Target, an N-acetyltransferase domain-containing protein: MTAAAMDDYTLREGQDLARDDVVGLYQANRWSSATKPDLLMTALGNSDSVVTAWADDTLIGLGNALSDGALVVYYPHLLVHPDWHGKGVGRAIIARLQERYAGFHQHALISDAEAVGFYQRCGFTKAGDCQAMWIYAGGDG

Starting design, an 88-residue helical minibinder: SRVLTRHEENAVRQLAKLRRAARRAGALYERVRRGDEEAEKQYEIALRQAPYRVRDAENALEVVEPSPAARELREIKEALLGVVESLQ

In silico complex, binder last:
Amino acid sequence: MTAAAMDDYTLREGQDLARDDVVGLYQANRWSSATKPDLLMTALGNSDSVVTAWADDTLIGLGNALSDGALVVYYPHLLVHPDWHGKGVGRAIIARLQERYAGFHQHALISDAEAVGFYQRCGFTKAGDCQAMWIYAGGDG
Amino acid sequence: SRVLTRHEENAVRQLAKLRRAARRAGALYERVRRGDEEAEKQYEIALRQAPYRVRDAENALEVVEPSPAARELREIKEALLGVVESLQ
């Protein structure tokens, strides 16, 4: 029995990821960064850490963390292959990242409106009177 | 001249992170030894992080093919592990 057969998937930690696996996952989720694979691979390689989820040899989920190593951590990407939604994969990934950065002063992310409830169940809260500020160029149009 | 493989480049990056973590933990250790209460919590966080950095470096090196460069990278990892262990 494989680890995937027990829970249908396993988690891994590490940033040595095959390009085709990563691009495939991001394409399945229709994330715009899939159209810039060199930048995507550079970004994941430069992340502070990456947690991945695997069903056998298929990459089905990914979350990364950016950090100064001391005070703050930011979670820019959390995505799960659409065929695996609703099975706890995203929660498992973010929990593994939260455990890794336990005790840091600030764990931050920007959530889609539809995912706010998910992150609240993971222990995040809306940032009080703070507002997210960005310059966004994710669309190539 | 020889360029690094993808696996070797990742291992170099993980060793750099481990070196930074070891250096930070060492600096915090000296502050704690002098009674700096603010450093105590930061030191506990640094010590919690160090095993993750060691594991990241070990995992990165596991897929690196044998070579003189690979041997050098593993020696660097062992030296950094020794520093981390000396702080615990």

The site ran across the target's Glu13 to Ala18, Gly45 to Ser49, the Gly69–Ala70 loop and Glu99 to Phe104. Binder helix 1 lay along target Gln15, Asp16 and Gly45 and reached Ala70, while helix 2 faced Glu13, Asp48 and the stretch from Arg100 to Phe104. All structures and outcomes here were computed, with no measured affinities behind them. Each round started from the parent, meaning the best design up to that point.

Round 1 was p.Tyr52Arg + p.Arg53Lys + p.Arg55Glu on helix 2. Tyr52 had rested on target Arg100, while Arg53 and Arg55 formed salt bridges with target Asp48 and Glu13, respectively. Predicted binding went down sharply. The variant could not be placed reliably, but putting Arg beside target Arg100 and Glu beside target Glu13 plausibly introduced repulsion.

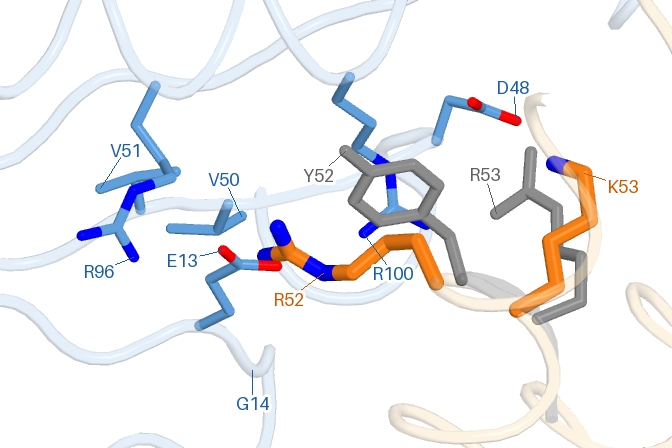
p.Tyr52Arg and p.Arg53Lys overlaid on the parent's pose near target Glu13, Asp48 and Arg100, with old side chains gray, new ones orange and target residues blue. Each close-up shows one of several predicted models, with close polar atoms joined by dashes; the description keeps to bonds found in a majority of the models.

Round 2 was p.Arg24Tyr, at the helix 1 residue lying against target Ala70. It was likely an improvement, and became the parent. Tyr24 kept that contact, although backbone hydrogen bonds from binder Arg6 to target Leu17 and binder Gln49 to target Arg100 disappeared. A flat ring may cover a small nonpolar patch better than a flexible, charged chain.

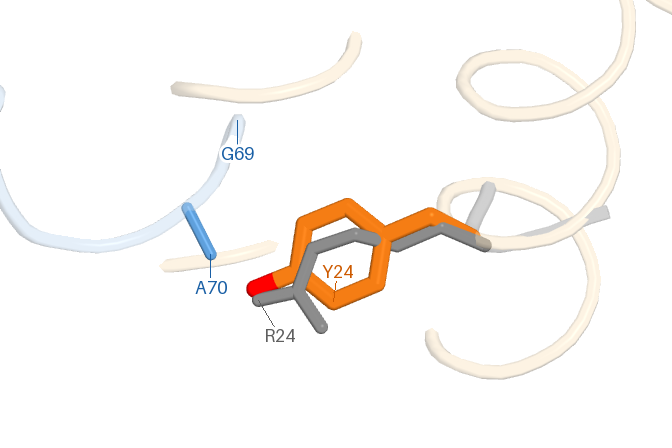
p.Arg24Tyr beside target Gly69 and Ala70.

Round 3 was p.Asn10Gln + p.Gln14Ile + p.Tyr24Met. Asn10 had sat against target Asp16, Gln14 had hydrogen-bonded to target Gln15, and Tyr24 had covered Ala70. The predicted outcome was a large loss of affinity. Gln10 and Ile14 only grazed the target, Met24 had no lasting contact, and binder Arg6 lost its salt bridge to Asp16. Helix 1 seemed to loosen along its length, with no single swap identifiable as the cause.

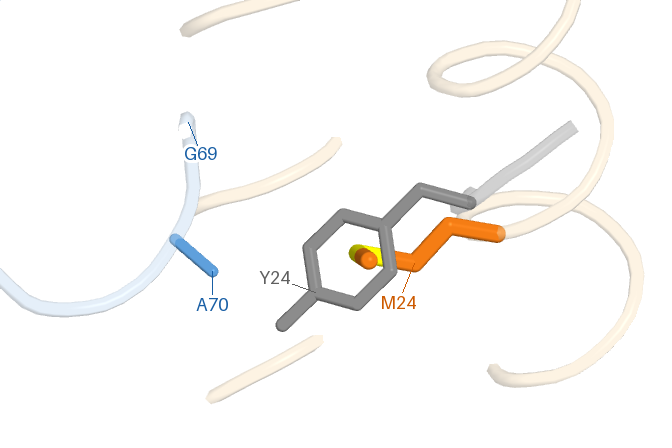
p.Tyr24Met near target Gly69 and Ala70.

Round 4 was p.Gln14Ser + p.Lys17Ser + p.Asp56Gln. Gln14 and Lys17 had hydrogen-bonded to target Gln15, Lys17 also to the backbone of Ser47 and Asp48, and Asp56 had paired with target Arg100. Relative to the parent, the modelled interaction was far weaker, and no dependable pose emerged. Serine was probably too short for those bonds, and glutamine lacked the charge for a salt bridge.

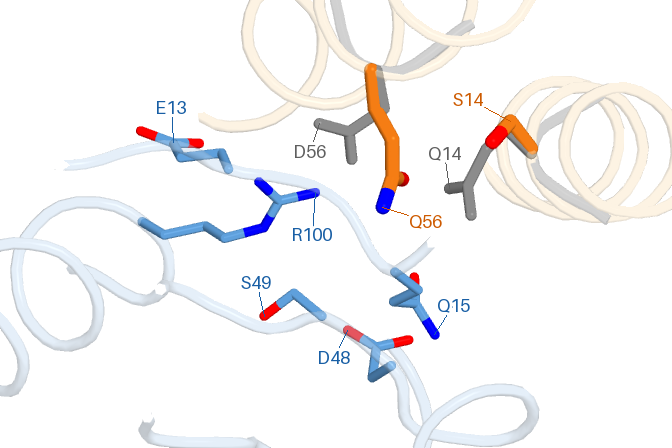
p.Asp56Gln and p.Gln14Ser overlaid on the parent's pose near target Glu13, Gln15 and Arg100.

Round 5 was p.Ala57Val, at a helix 2 position with no regular target contact. Predicted binding stayed put, and so did the parent. Val57 also stayed clear of the target. Binder Arg13 and Gln49 picked up hydrogen bonds to the target backbone, evidently without much benefit.

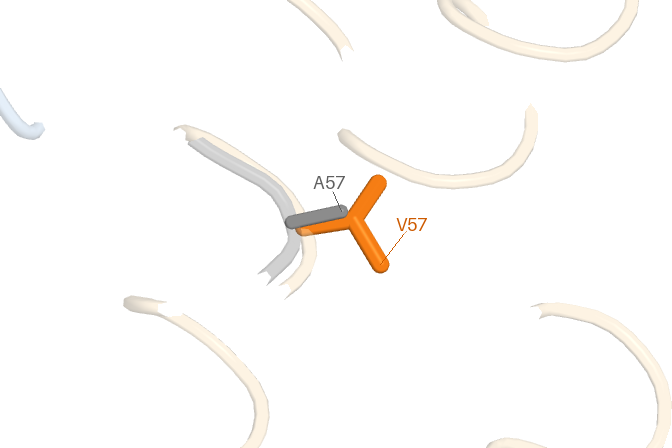
p.Ala57Val, with no target residue close enough to draw.

Round 6 was p.Arg6Phe + p.Arg13Leu + p.Arg48Ile. Arg6 had formed a salt bridge with target Asp16 and leaned on Leu17, Arg13 had lain over Gly45, and Arg48 had touched Ala102 and hydrogen-bonded to its backbone. The set was likely a setback. Phe6 and Ile48 still met Asp16 and Ala102, but without the polar bonds, and Leu13 hardly reached Gly45. Hydrocarbon side chains seemed poor substitutes against a carboxylate and exposed backbone.

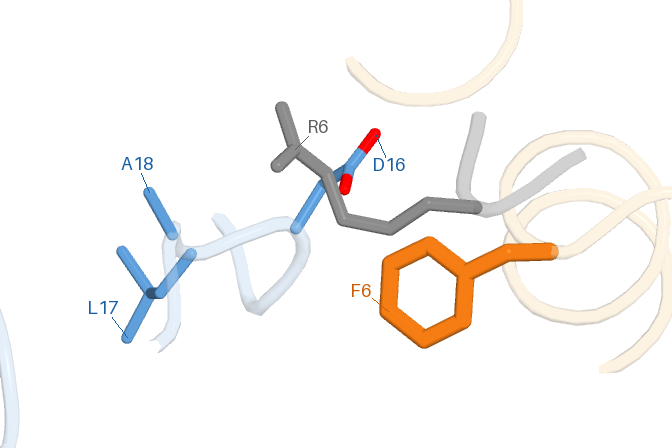
p.Arg6Phe beside target Asp16, Leu17 and Ala18.

Round 7 was p.His7Lys + p.Tyr24Gln + p.Val63Asn. His7 had hydrogen-bonded to target Asp16, Val63 had brushed it, and Tyr24 had rested on Ala70. The prediction was a loss of affinity. Lys7 made a salt bridge with Asp16 and Asn63 remained marginal, while Gln24 only skimmed target Asp68 and Gly69. Losing the ring may have outweighed the new charge pair, though the swaps were not separated.

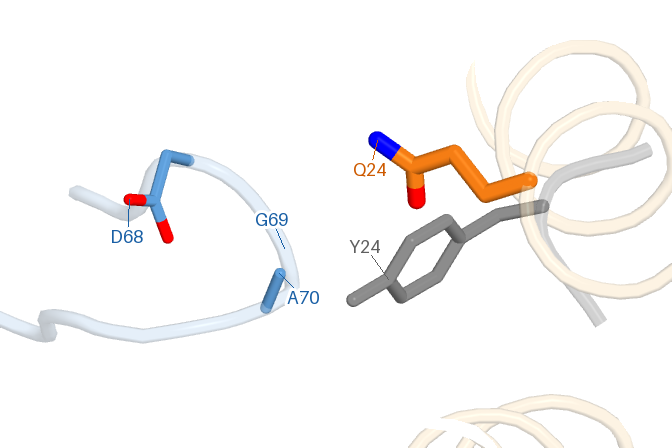
p.Tyr24Gln near target Asp68, Gly69 and Ala70.

Round 8 was p.Arg6Tyr + p.Ile45Gln + p.Asp56Trp. Arg6 and Asp56 had paired with target Asp16 and Arg100, respectively, and Ile45 had nestled against Gly103 and Phe104. The computed interaction was much weaker than the parent's. No trustworthy complex was found, perhaps because the set removed charges from both helices and made a hydrophobic contact polar.

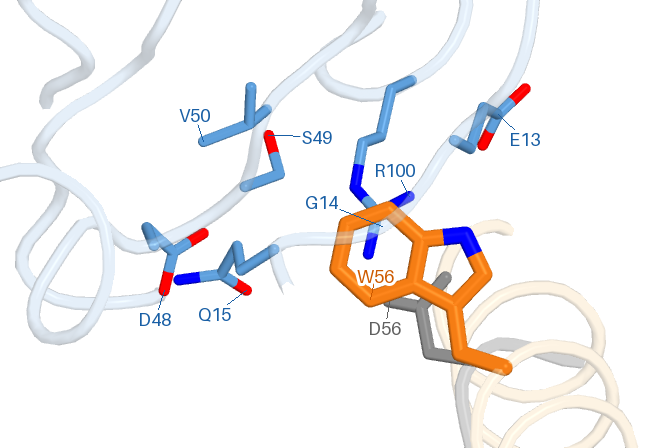
p.Asp56Trp overlaid on the parent's pose near target Glu13, Asp48 and Arg100.

Round 9 was p.Asn10Ser, shortening a side chain that sat against target Asp16. Predicted binding went down. Ser10 lost steady contact, binder Arg6 and Arg13 lost their packing on Asp16 and Gly45, and binder Lys17 lost its bond to Gln15. With the longer Gln also missing Asp16 in round 3, Asn appeared to be the size that seated this stretch.

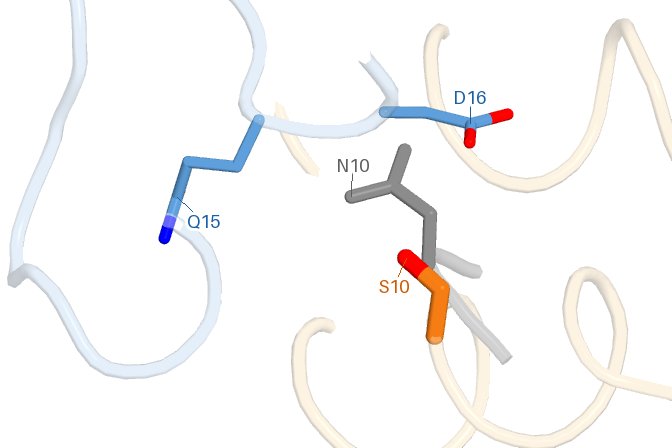
p.Asn10Ser beside target Gln15 and Asp16.

Round 10 was p.Asp56Glu. Asp56 had bridged to target Arg100 while lying close to the like-charged Glu13. The swap was likely a step backward. Glu56 kept the bridge and was no longer near Glu13, so the contacts did not explain the loss. The shorter acid may simply have fitted better.

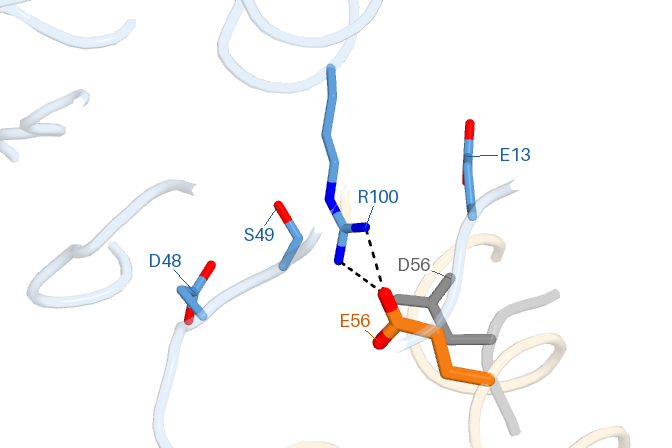
p.Asp56Glu among target Glu13, Asp48, Ser49 and Arg100.

Round 11 was p.Gln42Leu, at a helix 2 residue that just reached target Ala70. Affinity was predicted to fall. Leu42 made no lasting contact, and binder Lys17 lost its bond to the Asp48 backbone. A polar tip may suit this loop edge, although the original contact was too faint to make that a firm explanation.

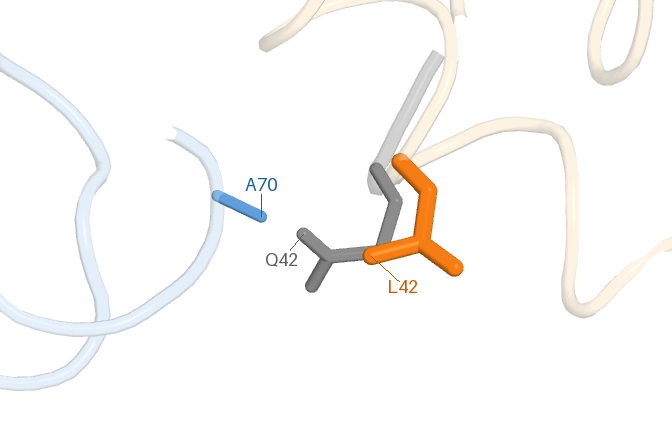
p.Gln42Leu near target Ala70.

Round 12 was p.Arg13Met + p.Gln14Val + p.Gln42Ala. Arg13 had lain on target Gly45, Gln14 had bonded to Gln15, and Gln42 had grazed Ala70. Against the parent, the modelled interaction was weaker. Met13 held on to Gly45, but Val14 and Ala42 fell out of contact, and binder Lys17 lost its bonds to Gln15 and Asp48. Thinning that polar network was a plausible cause.

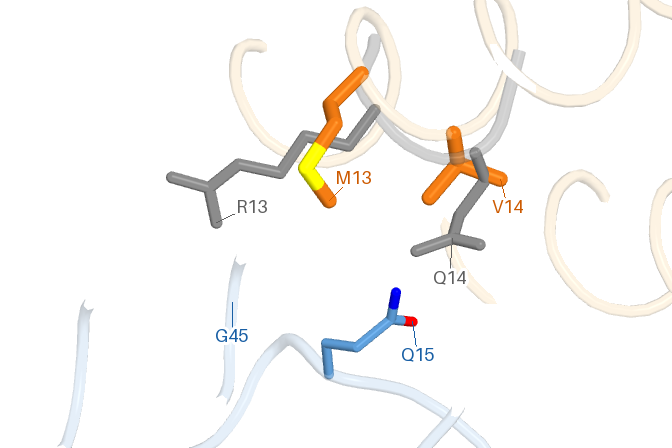
p.Arg13Met and p.Gln14Val near target Gln15 and Gly45.

Round 13 was p.Glu40Arg + p.Gln49Tyr + p.Pro51Gly, all on helix 2. Only Gln49 had been in steady contact, against target Phe104. Predicted binding went up, and all three swaps were carried forward. Tyr49 fitted against target Gly69, Tyr101 and Phe104 and hydrogen-bonded to Asp48, while binder Gln42 gained a bond to the Ala70 backbone. A ring with a hydroxyl tip suited that mixed surface, but Arg40 and Gly51, though out of contact, could have helped indirectly.

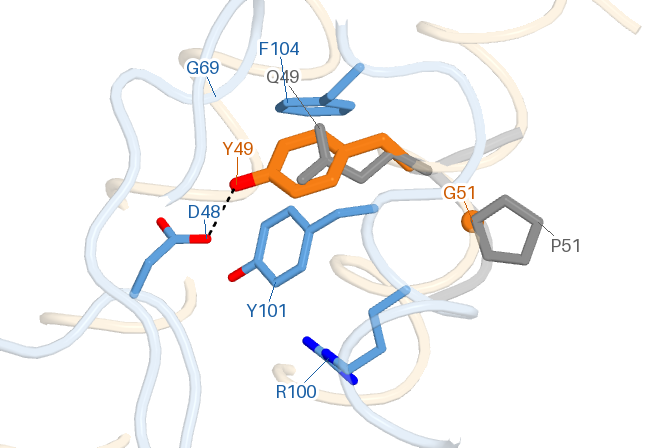
p.Gln49Tyr and p.Pro51Gly with target Asp48, Gly69, Arg100, Tyr101 and Phe104.

Round 14 was p.Gln14Glu + p.Arg53Lys + p.Ser67Gly. Gln14 had bonded to target Gln15, Arg53 had engaged the side chain and backbone of target Asp48, and Ser67 sat in a loop off the interface. This was likely a wash, and was not kept. Glu14 and Lys53 reproduced the old contacts, as their similar chemistry would suggest, and Gly67 stayed clear. Binder Lys17 lost its bond to Gln15, while Arg13 gained one to Gly45.

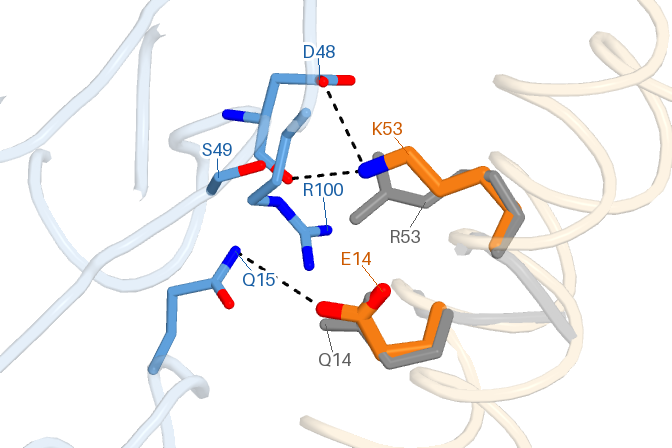
p.Arg53Lys and p.Gln14Glu near target Gln15, Asp48 and Arg100.

Round 15 took p.Arg53Lys alone, at the residue paired with target Asp48. The predicted outcome was essentially no change in affinity, so Arg53 stayed. Lys53 made the same salt bridge and backbone bond, suggesting that either long cation would serve. That pointed toward the other swaps as the trouble in round 1.

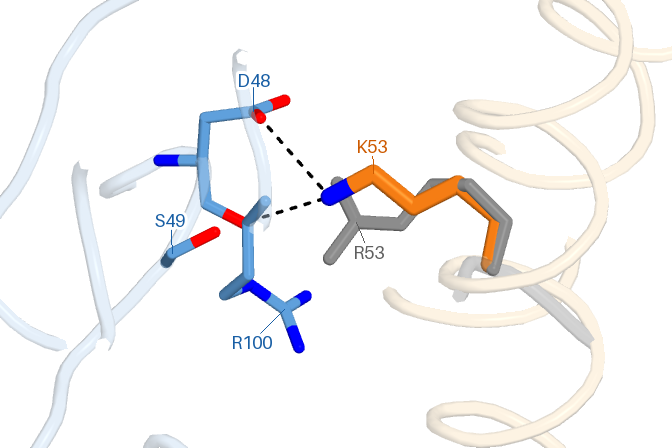
p.Arg53Lys beside target Asp48, Ser49 and Arg100.

Round 16 was p.Gly26Glu + p.Leu73Ala + p.Val83Ile, on helices 1 and 3, where none of the old residues consistently met the target. The modelled interaction was neither stronger nor weaker, and the parent stood. The new residues also stayed off the interface, which probably explained the indifference.

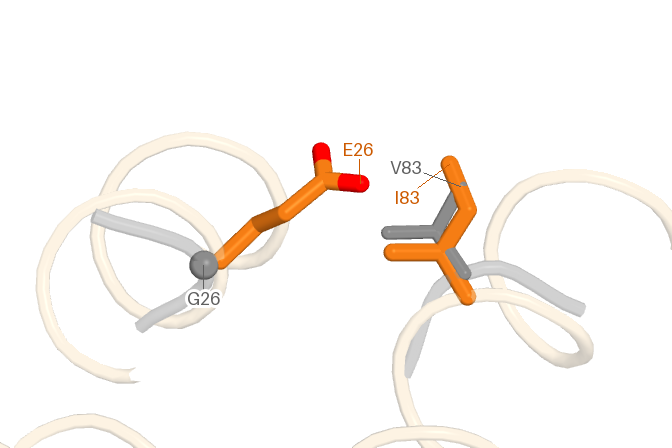
p.Gly26Glu and p.Val83Ile, with no target residue close enough to draw.

Round 17 was p.Ala11Val + p.Gln14Glu + p.Glu75Arg. Gln14 had hydrogen-bonded to target Gln15, while Ala11 and Glu75 had no steady target contacts. Predicted binding went up, making this the parent. Val11 and Arg75 stayed off the target, Glu14 only brushed Gln15, and binder Arg13 gained a bond to the Gly45 backbone. That bond had also appeared in rounds with no gain, so the contacts left this result unexplained.

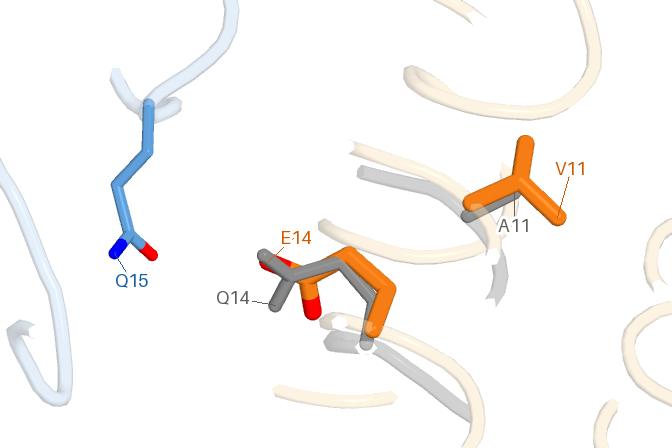
p.Gln14Glu and p.Ala11Val near target Gln15.

The round 17 design was the best overall, with a confidently modelled interface and a predicted large advantage over the start. It carried p.Ala11Val + p.Gln14Glu + p.Arg24Tyr + p.Glu40Arg + p.Gln49Tyr + p.Pro51Gly + p.Glu75Arg.

Final sequence: SRVLTRHEENVVRELAKLRRAARYAGALYERVRRGDEEARKQYEIALRYAGYRVRDAENALEVVEPSPAARELRRIKEALLGVVESLQ

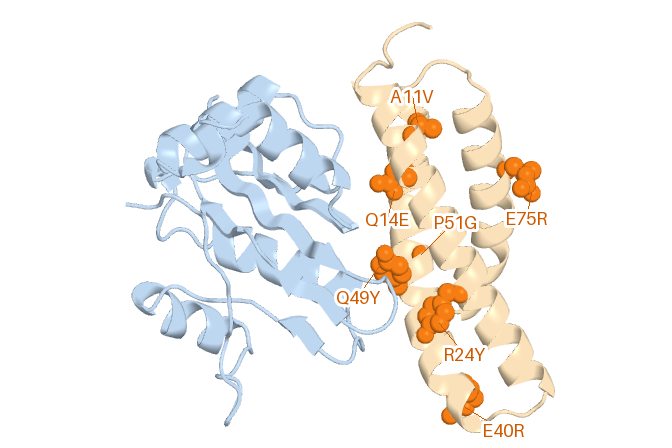
The whole final complex, with the target pale blue, the binder pale orange and side chains that differ from the start as orange spheres.

For this target, the predictions favored a polar interface with well-placed aromatic rings. On binder helix 1, that meant Arg6, His7 and Asn10 around target Asp16, Arg13 over Gly45, Lys17 reaching Gln15 and the Ser47–Asp48 backbone, Gln or Glu at 14, and Tyr24 on Ala70. On helix 2, it meant a polar Gln42 by Ala70, a hydrophobic Ile45 on Gly103 and Phe104, Tyr49 between Asp48 and the target's aromatics, and Tyr52 against Arg100. Charges were best kept complementary, with Arg or Lys at 53 for target Asp48, Arg55 for Glu13 and Asp56 for Arg100.

The firmest preferences came from single swaps, which favored Tyr over Arg at 24, Asn over Ser at 10, Gln over Leu at 42 and Asp over Glu at 56. The combined swaps argued more tentatively against placing like charges face to face, giving up the ring at 24, or replacing polar interface residues with short or hydrophobic ones.